# Reshaping a nanobody against a DUF6894 domain-containing protein

The target, a DUF6894 domain-containing protein from Sphingomonadaceae: MDFFCASGICSWRRRRRFGTPPEMARYYFHLHECGRIIHDDEGSELPTLDAARDRAVREARAIMSAEVAQGRLCLGCNIEVLDVRGRLAANIPFKEALALSGI

The starting nanobody: QVQLQESGGGLVQPGGSLRLSCAASGDISSFSSMGWYRQAPGHQRELVAVKRYSGSTYYTESVKGRFTISRDNARKMVYLQMNSLKPEDTAVYYCNARLIRRVGGPLEFYSYWGQGTQVTVSS

This is the structural model for those sequences.
Amino acid sequence: MDFFCASGICSWRRRRRFGTPPEMARYYFHLHECGRIIHDDEGSELPTLDAARDRAVREARAIMSAEVAQGRLCLGCNIEVLDVRGRLAANIPFKEALALSGI
Amino acid sequence: QVQLQESGGGLVQPGGSLRLSCAASGDISSFSSMGWYRQAPGHQRELVAVKRYSGSTYYTESVKGRFTISRDNARKMVYLQMNSLKPEDTAVYYCNARLIRRVGGPLEFYSYWGQGTQVTVSS
């Protein structure tokens, strides 16, 4: 806490951090796979929610690509993207990470 | 580091039965699935059966109703019970395990394979 005086008014205030990057936020990417959750305890700082969605889509596609290379594919998984307060910021079902046709 | 070792293969007459075993060394509590593949000479390796951590199973159509996969997590084992064996089941059978984990960052994928066990079905 620092003591500030401005325009004749003095008060105790929390120290402001030097300007935070306006768009960086920490997101947590929890994989829901076949009745288990693989937690992301560390999280990652990303500039936008759109960047977090893109990462979740890329992770979903990477998992599915590895399955397809071995002759199988399970579309029932999803990635939940949470913010620092534990609120759901995005949900990426695996089947929505693909453009499916011929089915 | 996980190692997989198959056993239980052999020579059997058509209509017979075999039980394959796969022993895992190391901690398998984080594995997403364990399963069996097979490869006949001159053919691509094909999926036979898989059991996921949740307990759900998949079987390729040619073995459905004849083969049963089971898993003993306490003993770090997966089994393939093969009944009503046919000559077309002749192959090297491989145990496979998949690990998906996150250690401070991106998802990591690992696939582990055993060395295989020969199953021969002939009259």

The site on the target combines strand residues, including Leu31, Glu33, Arg36 and Ile38, with a helical stretch from Arg55 to Gln70 and loop residues such as Cys34, Asp40 and Arg72. All structures and binding effects here are predictions from evaluating modelled interfaces, not measurements.

Nanobody residues are numbered sequentially along the chain, and every replacement is in the nanobody. Each mutant is compared with the parent, the best design so far. The first parent is the starting nanobody, which the modelling cannot place reliably on the target.

## Ser32 to Tyr, Asn96 to Ser, Ser111 to Gly

With tyrosine in place of Ser32 in CDR1, and serine in place of Asn96 and glycine in place of Ser111 in CDR3, the mutant is predicted to bind more weakly. Neither it nor the parent has a dependable binding mode, so contacts cannot explain the difference. The parent stays.

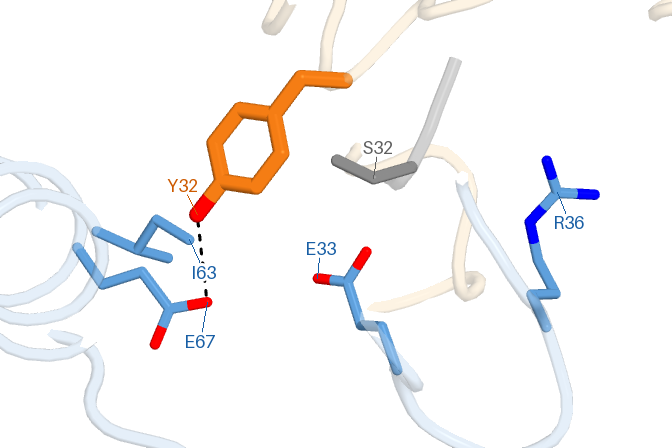
Tyrosine in place of Ser32 near target Glu33, Arg36, Ile63 and Glu67, with the old side chain gray, the new one orange and target residues blue. Only one of the repeated predictions is pictured each time, with dashes for its possible hydrogen bonds; some don't hold up in repeat predictions, and the text doesn't count them.

## Ser32 to Asn, Arg52 to Thr, Leu107 to Phe

Asparagine in place of Ser32, threonine in place of Arg52 and phenylalanine in place of Leu107 give a mutant predicted to bind much more tightly. A well-defined complex now appears. In CDR1, Asn32 hydrogen-bonds to target Glu33 and Arg36, while Thr52 in CDR2 rests against target Cys34.

Phe107 in CDR3 settles among target Leu31, Ile38, Glu59, Ile63 and Ile79. This largely hydrophobic patch between strands and helix plausibly suits a broad, nonpolar ring, although the credit cannot be divided among the replacements. All three are carried forward.

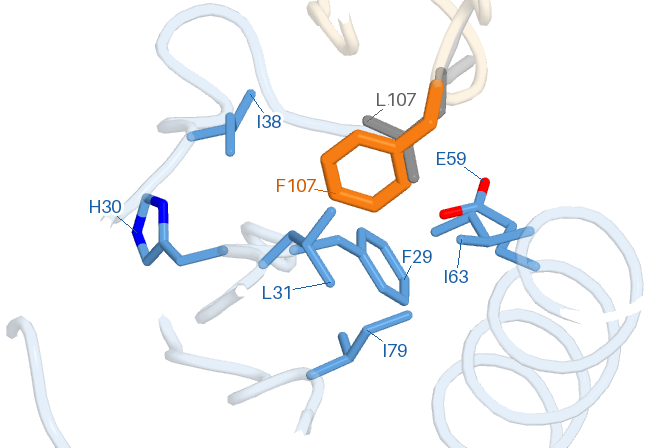
Phenylalanine in place of Leu107, with target Phe29, His30, Leu31, Ile38, Glu59, Ile63 and Ile79.

## Arg101 to Asn, Gly105 to Ser, Phe107 to Leu

This CDR3 mutant has asparagine in place of Arg101, serine in place of Gly105 and leucine in place of Phe107, and is predicted to bind far more weakly. It can no longer be placed reliably. In the parent, Arg101 only grazes target Ile38 and Gly105 only grazes target Arg55. The extensively packed Phe107 ring is therefore the likeliest loss, though replacing a glycine could also strain the loop. The parent is kept.

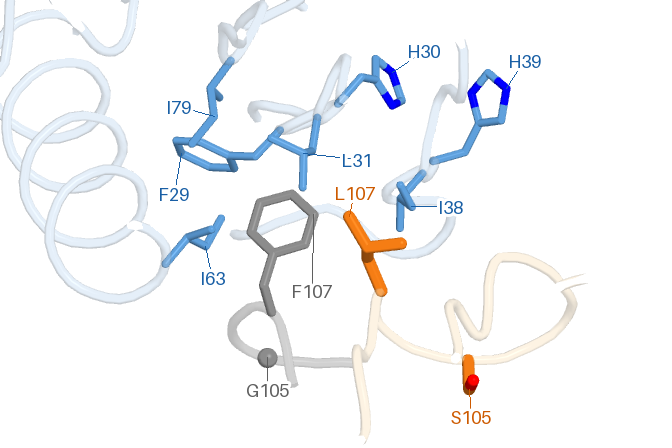
Leucine in place of Phe107 and serine in place of Gly105, laid onto the parent's pose near target Phe29, Leu31, Ile38, Ile63 and Ile79.

## Ser30 to Phe, Tyr53 to Gln, Arg98 to Gln

Phenylalanine in place of Ser30, glutamine in place of Tyr53 and glutamine in place of Arg98 are together predicted to be tolerated, with no clear change. Position 30 in CDR1 still hydrogen-bonds to target Arg36 through its backbone, and position 53 in CDR2 still lies against that arginine.

In CDR3, Arg98 forms salt bridges with target Glu33 and Glu67 but also sits against the like-charged target Arg72. Gln98 gives up both attraction and repulsion and hydrogen-bonds to Arg72 instead. These effects may roughly cancel, and the parent stays.

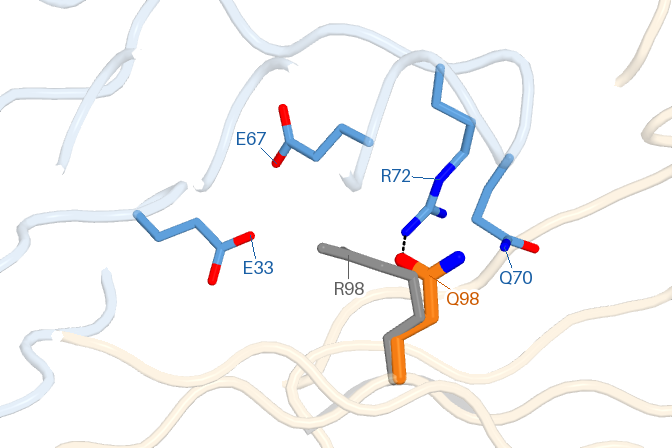
Glutamine in place of Arg98, with target Glu33, Glu67, Gln70 and Arg72.

## Arg102 to Met

Methionine in place of Arg102 is predicted to be severely damaging. This CDR3 arginine lies against target Phe29 and forms salt bridges with target Asp40 and Glu59. Methionine is also long but has no charge, and it retains only the packing against Asp40.

The salt bridges appear to outweigh any repulsion from nearby target Arg55, and a new backbone hydrogen bond from the nanobody's Gly105 to Arg55 does not compensate. Arg102 is retained.

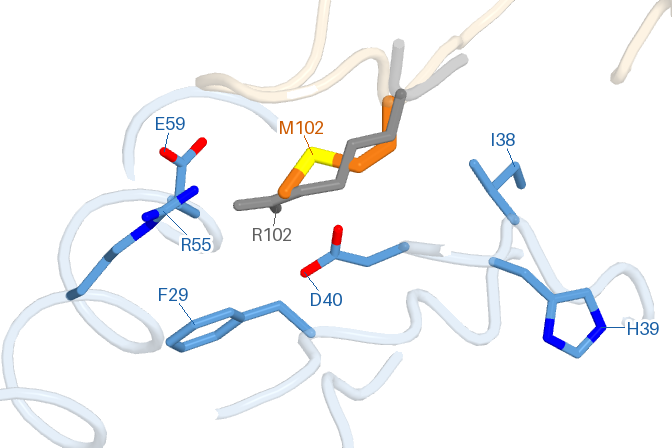
Methionine in place of Arg102, with target Phe29, Ile38, His39, Asp40, Arg55 and Glu59.

## Ile100 to Leu

Leucine in place of Ile100 in CDR3 is predicted to bind more weakly. Isoleucine touches target Leu31, whereas leucine also reaches Ile38 and Ile63. Elsewhere, however, the nanobody's Tyr37 loses its hydrogen bond to the backbone of target Gln70, and Thr52 and Ser54 lose contact with target Cys34. The differently branched side chain may shift how the whole nanobody sits, so extra local contacts need not help. Isoleucine stays.

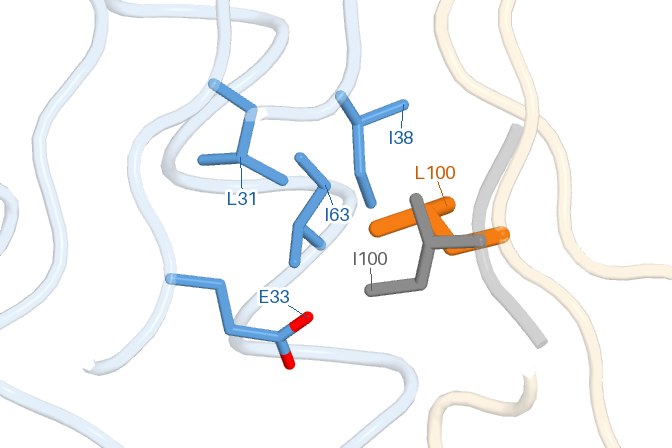
Leucine in place of Ile100, with target Leu31, Glu33, Ile38 and Ile63.

## Thr52 to Tyr, Asn96 to Tyr, Ile100 to Gln

Combining tyrosine in place of Thr52, tyrosine in place of Asn96 and glutamine in place of Ile100 is predicted to be very damaging. No dependable complex remains. The rings may crowd positions where smaller residues meet target Cys34 and brush target Gln70, and glutamine is a polar substitute beside target Leu31. Any of these could be responsible, and none is kept.

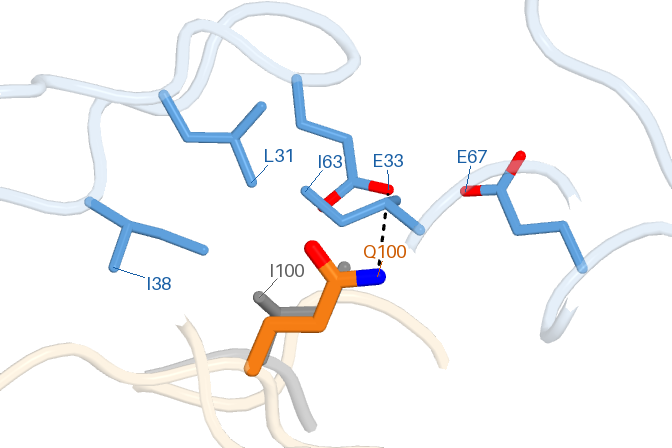
Glutamine in place of Ile100, with target Leu31, Glu33, Ile38, Ile63 and Glu67.

## Arg98 to Val

Valine in place of Arg98 is predicted to be advantageous. It surrenders the salt bridges to target Glu33 and Glu67 and makes only light contact with target Gln70 and Arg72. Meanwhile the nanobody's Pro106 gains packing against target Glu59, Phe107 against His30, and Phe109 shifts from Ile63 to Gln70.

Removing a bulky positive group from beside Arg72 may let CDR3 settle better. Glutamine also removed that charge without a net gain, but it came with other replacements, so the comparison is imperfect. The valine mutant becomes the parent.

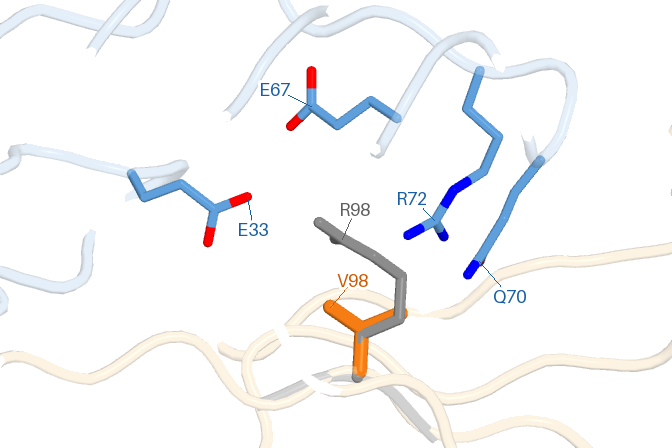
Valine in place of Arg98, with target Glu33, Glu67, Gln70 and Arg72.

## Ser30 to Ile, Asn32 to Ser, Ser54 to Thr

With isoleucine in place of Ser30, serine in place of Asn32 and threonine in place of Ser54, the nanobody is predicted to bind much more weakly. Position 30 loses its backbone hydrogen bond to target Arg36, and the nanobody's Ile100 loses its packing against target Glu33. Yet Ser32 hydrogen-bonds to Glu33, where asparagine had packed, and Thr54 preserves the bond to the backbone of target Cys34. These modest changes do not fully explain so large a drop. The parent stays.

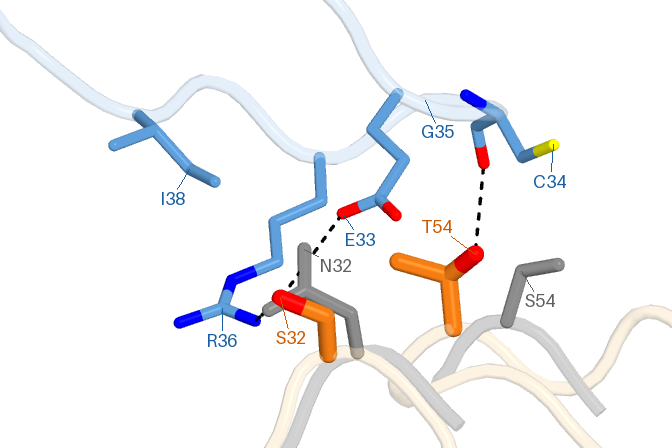
Threonine in place of Ser54 and serine in place of Asn32, with target Glu33, Cys34, Gly35, Arg36 and Ile38.

## Asn96 to Gln, Gly104 to Asp, Phe107 to Tyr

Glutamine in place of Asn96, aspartate in place of Gly104 and tyrosine in place of Phe107 are predicted to be strongly damaging as a set. Gln96 gains a hydrogen bond to target Gln70, but Asp104 brings a negative charge close to target Glu42.

Tyr107 hydrogen-bonds to the target backbone at Phe29, Leu31 and Ile38, while losing packing against Phe29, His30, Glu59 and Ile79 and the backbone bond to Glu59. Burying a hydroxyl may displace the ring, though the charge repulsion could matter as much. The mutant is dropped.

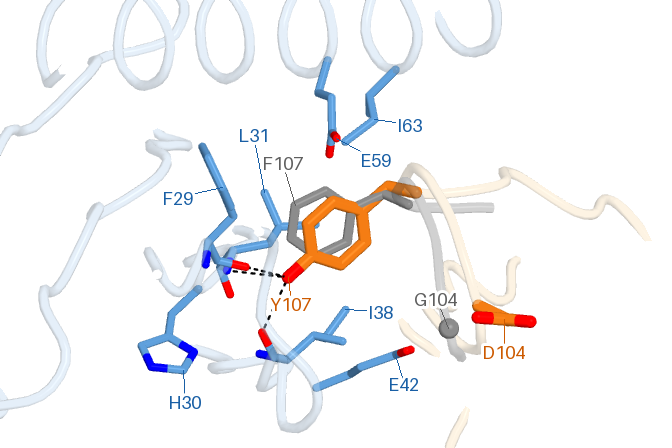
Tyrosine in place of Phe107 and aspartate in place of Gly104, with target Phe29, Leu31, Ile38, Glu42, Glu59 and Ile63.

## Tyr53 to Asn, Asn96 to Asp, Phe107 to Leu

A mutant carrying asparagine in place of Tyr53, aspartate in place of Asn96 and leucine in place of Phe107 is predicted to bind far more weakly. Its position on the target becomes uncertain. It lacks both the Tyr53 ring that lies against target Arg36 and the Phe107 ring in the hydrophobic patch, and it adds a charge near target Gln70. Since glutamine was tolerated at 53 in an earlier combination, suspicion falls more on 107. The parent is unchanged.

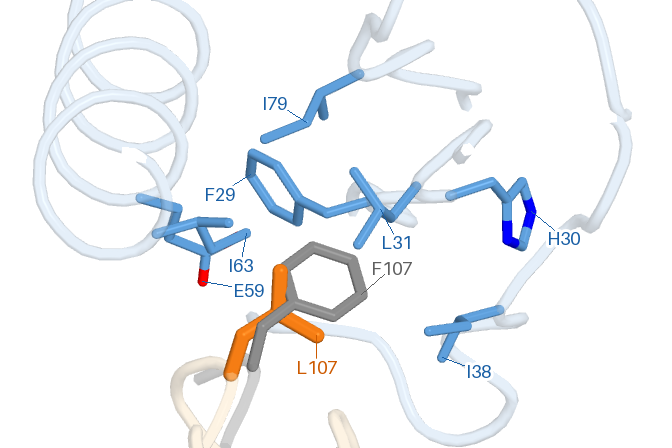
Leucine in place of Phe107, with target Phe29, His30, Leu31, Ile38, Glu59, Ile63 and Ile79.

## Ile100 to Arg

Arginine in place of Ile100 is predicted to be highly damaging. Isoleucine packs against target Leu31 and Glu33, and although that glutamate could in principle pair with arginine, the mutant yields no reliable complex. A long, charged side chain probably fits poorly at the edge of the hydrophobic patch. Ile100 is kept.

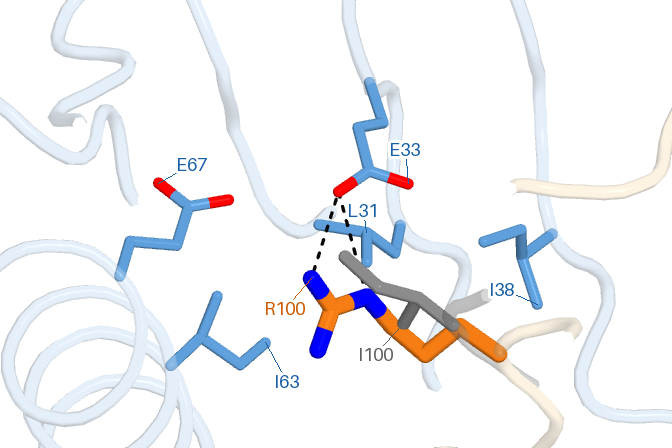
Arginine in place of Ile100, with target Leu31, Glu33, Ile38, Ile63 and Glu67.

## Ser33 to Lys, Ser111 to Asp

With lysine in place of Ser33 in CDR1 and aspartate in place of Ser111 in CDR3, the mutant is predicted to bind more tightly. The serines hydrogen-bond to target Arg72 and Gln70, respectively. Lys33 instead forms salt bridges with target Glu33 and Glu67, the former partners of the nanobody's Arg98.

Lysine also lies near target Arg72, but Asp111 now pairs with that arginine, and the nanobody's Tyr37 and Asn96 gain hydrogen bonds to it. The new charges seem to complement this mixed-charge surface together, though neither is tested alone. Both pass into the new parent.

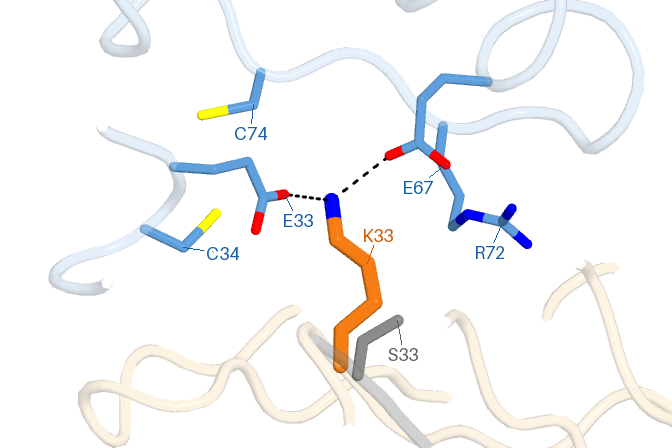
Lysine in place of Ser33, with target Glu33, Cys34, Glu67, Arg72 and Cys74.

## Phe31 to Glu, Asn32 to Lys, Phe107 to Leu

Glutamate in place of Phe31, lysine in place of Asn32 and leucine in place of Phe107 give a mutant predicted to bind much more weakly. The modelling again fails to settle on a complex. In the parent, the Phe31 backbone hydrogen-bonds to target Arg36 and Asn32 to target Glu33, and the new charges may disturb this arrangement. Still, every design with leucine at 107 has lacked a dependable pose, which suggests that it fills the hydrophobic patch poorly. The parent stays.

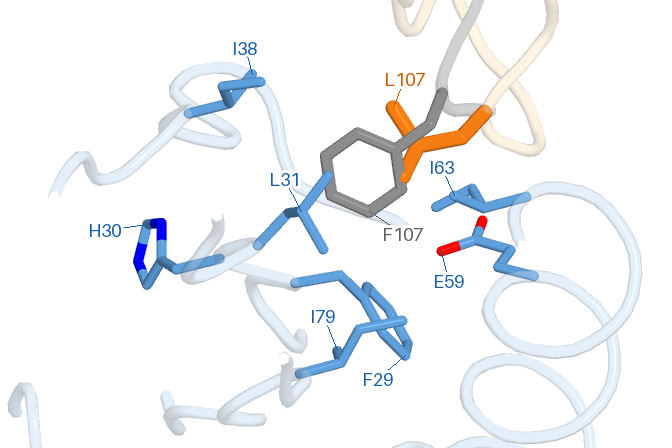
Leucine in place of Phe107, with target Phe29, His30, Leu31, Ile38, Glu59, Ile63 and Ile79.

## Ile100 to Tyr

Tyrosine in place of Ile100 is predicted to be very damaging. It keeps the contacts with target Leu31 and Glu33, extends to Ile38 and Ile63, and hydrogen-bonds to Glu67. Its CDR3 neighbours lose out: Pro106 leaves target Glu59, Phe107 loses its backbone bond to Glu59, and Phe109 leaves Glu67. As with leucine at this position, reaching further seems to unsettle other parts of the interface. Isoleucine remains.

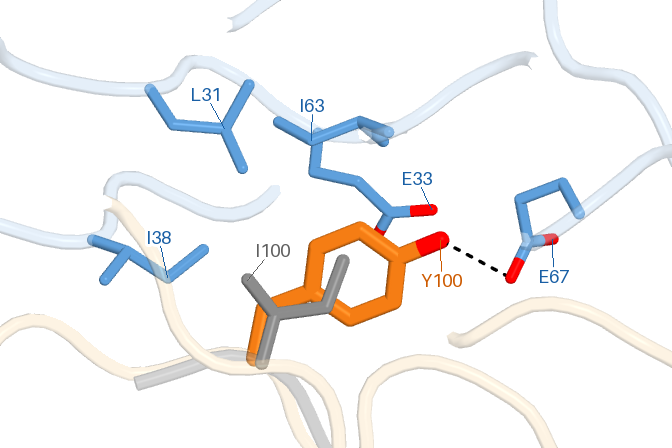
Tyrosine in place of Ile100, with target Leu31, Glu33, Ile38, Ile63 and Glu67.

## Ile28 to Leu, Ser56 to Thr

Leucine in place of Ile28 in CDR1 and threonine in place of Ser56 in CDR2 are predicted to be tolerated, with little effect either way. Both are conservative, and neither position makes persistent contact with the target before or after. They are not carried forward.

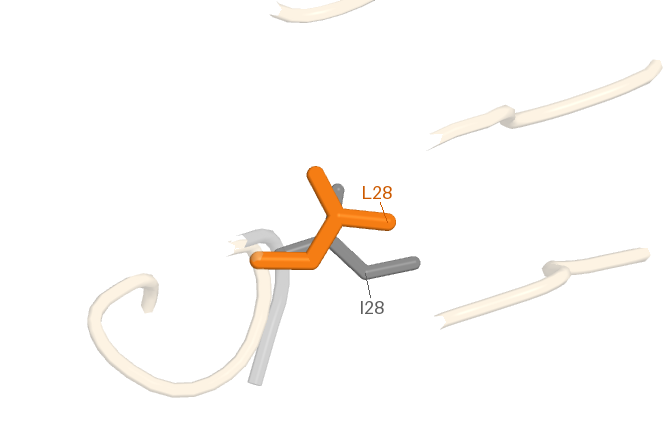
Leucine in place of Ile28, with no target residue near enough to draw.

## Met34 to Val

Valine in place of Met34 leaves predicted binding essentially unchanged. Although this CDR1 position adjoins the nanobody's Lys33, neither side chain at 34 engages the target consistently. The parent is kept.

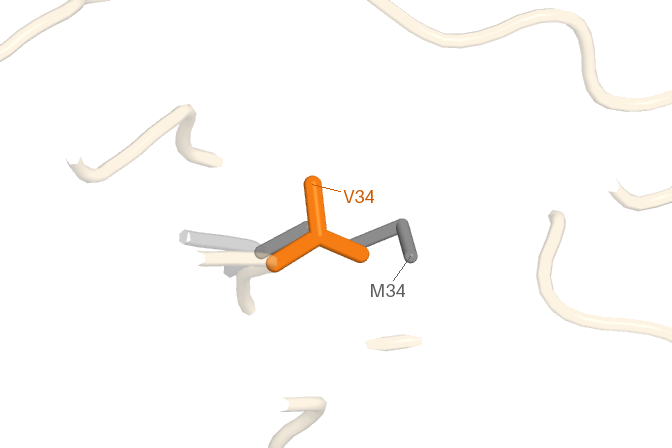
Valine in place of Met34, with no target residue near enough to draw.

## The resulting design

The best design overall carries Asn32, Lys33, Thr52, Val98, Phe107 and Asp111. It has a confidently modelled interface and is predicted to bind much more tightly than the starting nanobody.

Its sequence: QVQLQESGGGLVQPGGSLRLSCAASGDISSFNKMGWYRQAPGHQRELVAVKTYSGSTYYTESVKGRFTISRDNARKMVYLQMNSLKPEDTAVYYCNAVLIRRVGGPFEFYDYWGQGTQVTVSS

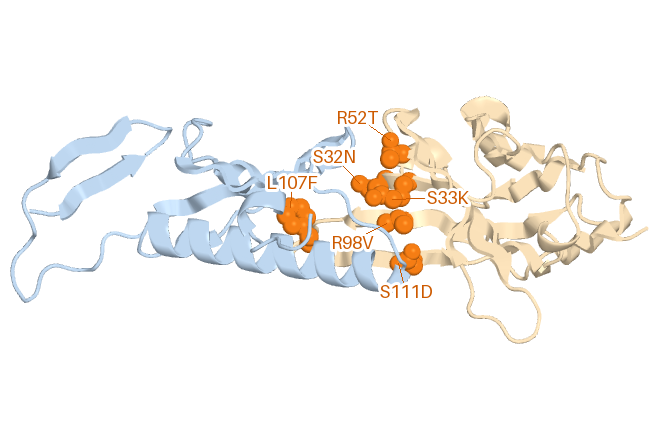
The whole final complex, with the target pale blue, the nanobody pale orange and side chains that differ from the start as orange spheres.

## What this target wants from a binder

The predictions favor a hydrophobic CDR3 core with matched charges around it. Phenylalanine at 107 fills the patch around target Leu31, Ile38, Ile63 and Ile79, and isoleucine is preferred beside it at 100. Arginine at 102 pairs with target Asp40 and Glu59. Lysine at 33, facing target Glu33 and Glu67, is favored together with aspartate at 111, facing target Arg72, and a small, neutral valine at 98.

Further support in the model comes from the CDR1 backbone bonding to target Arg36, Asn32 bonding to target Glu33, and the small Thr52 and Ser54 meeting target Cys34.

The predictions argue against removing the charge at 102, or placing leucine, tyrosine or arginine at 100. Less directly, because they appear only in combinations, they disfavor leucine or tyrosine at 107 and an acidic residue at 104 near target Glu42. Above all, they favor side chains that fit without dislodging their neighbours over those that simply add contacts.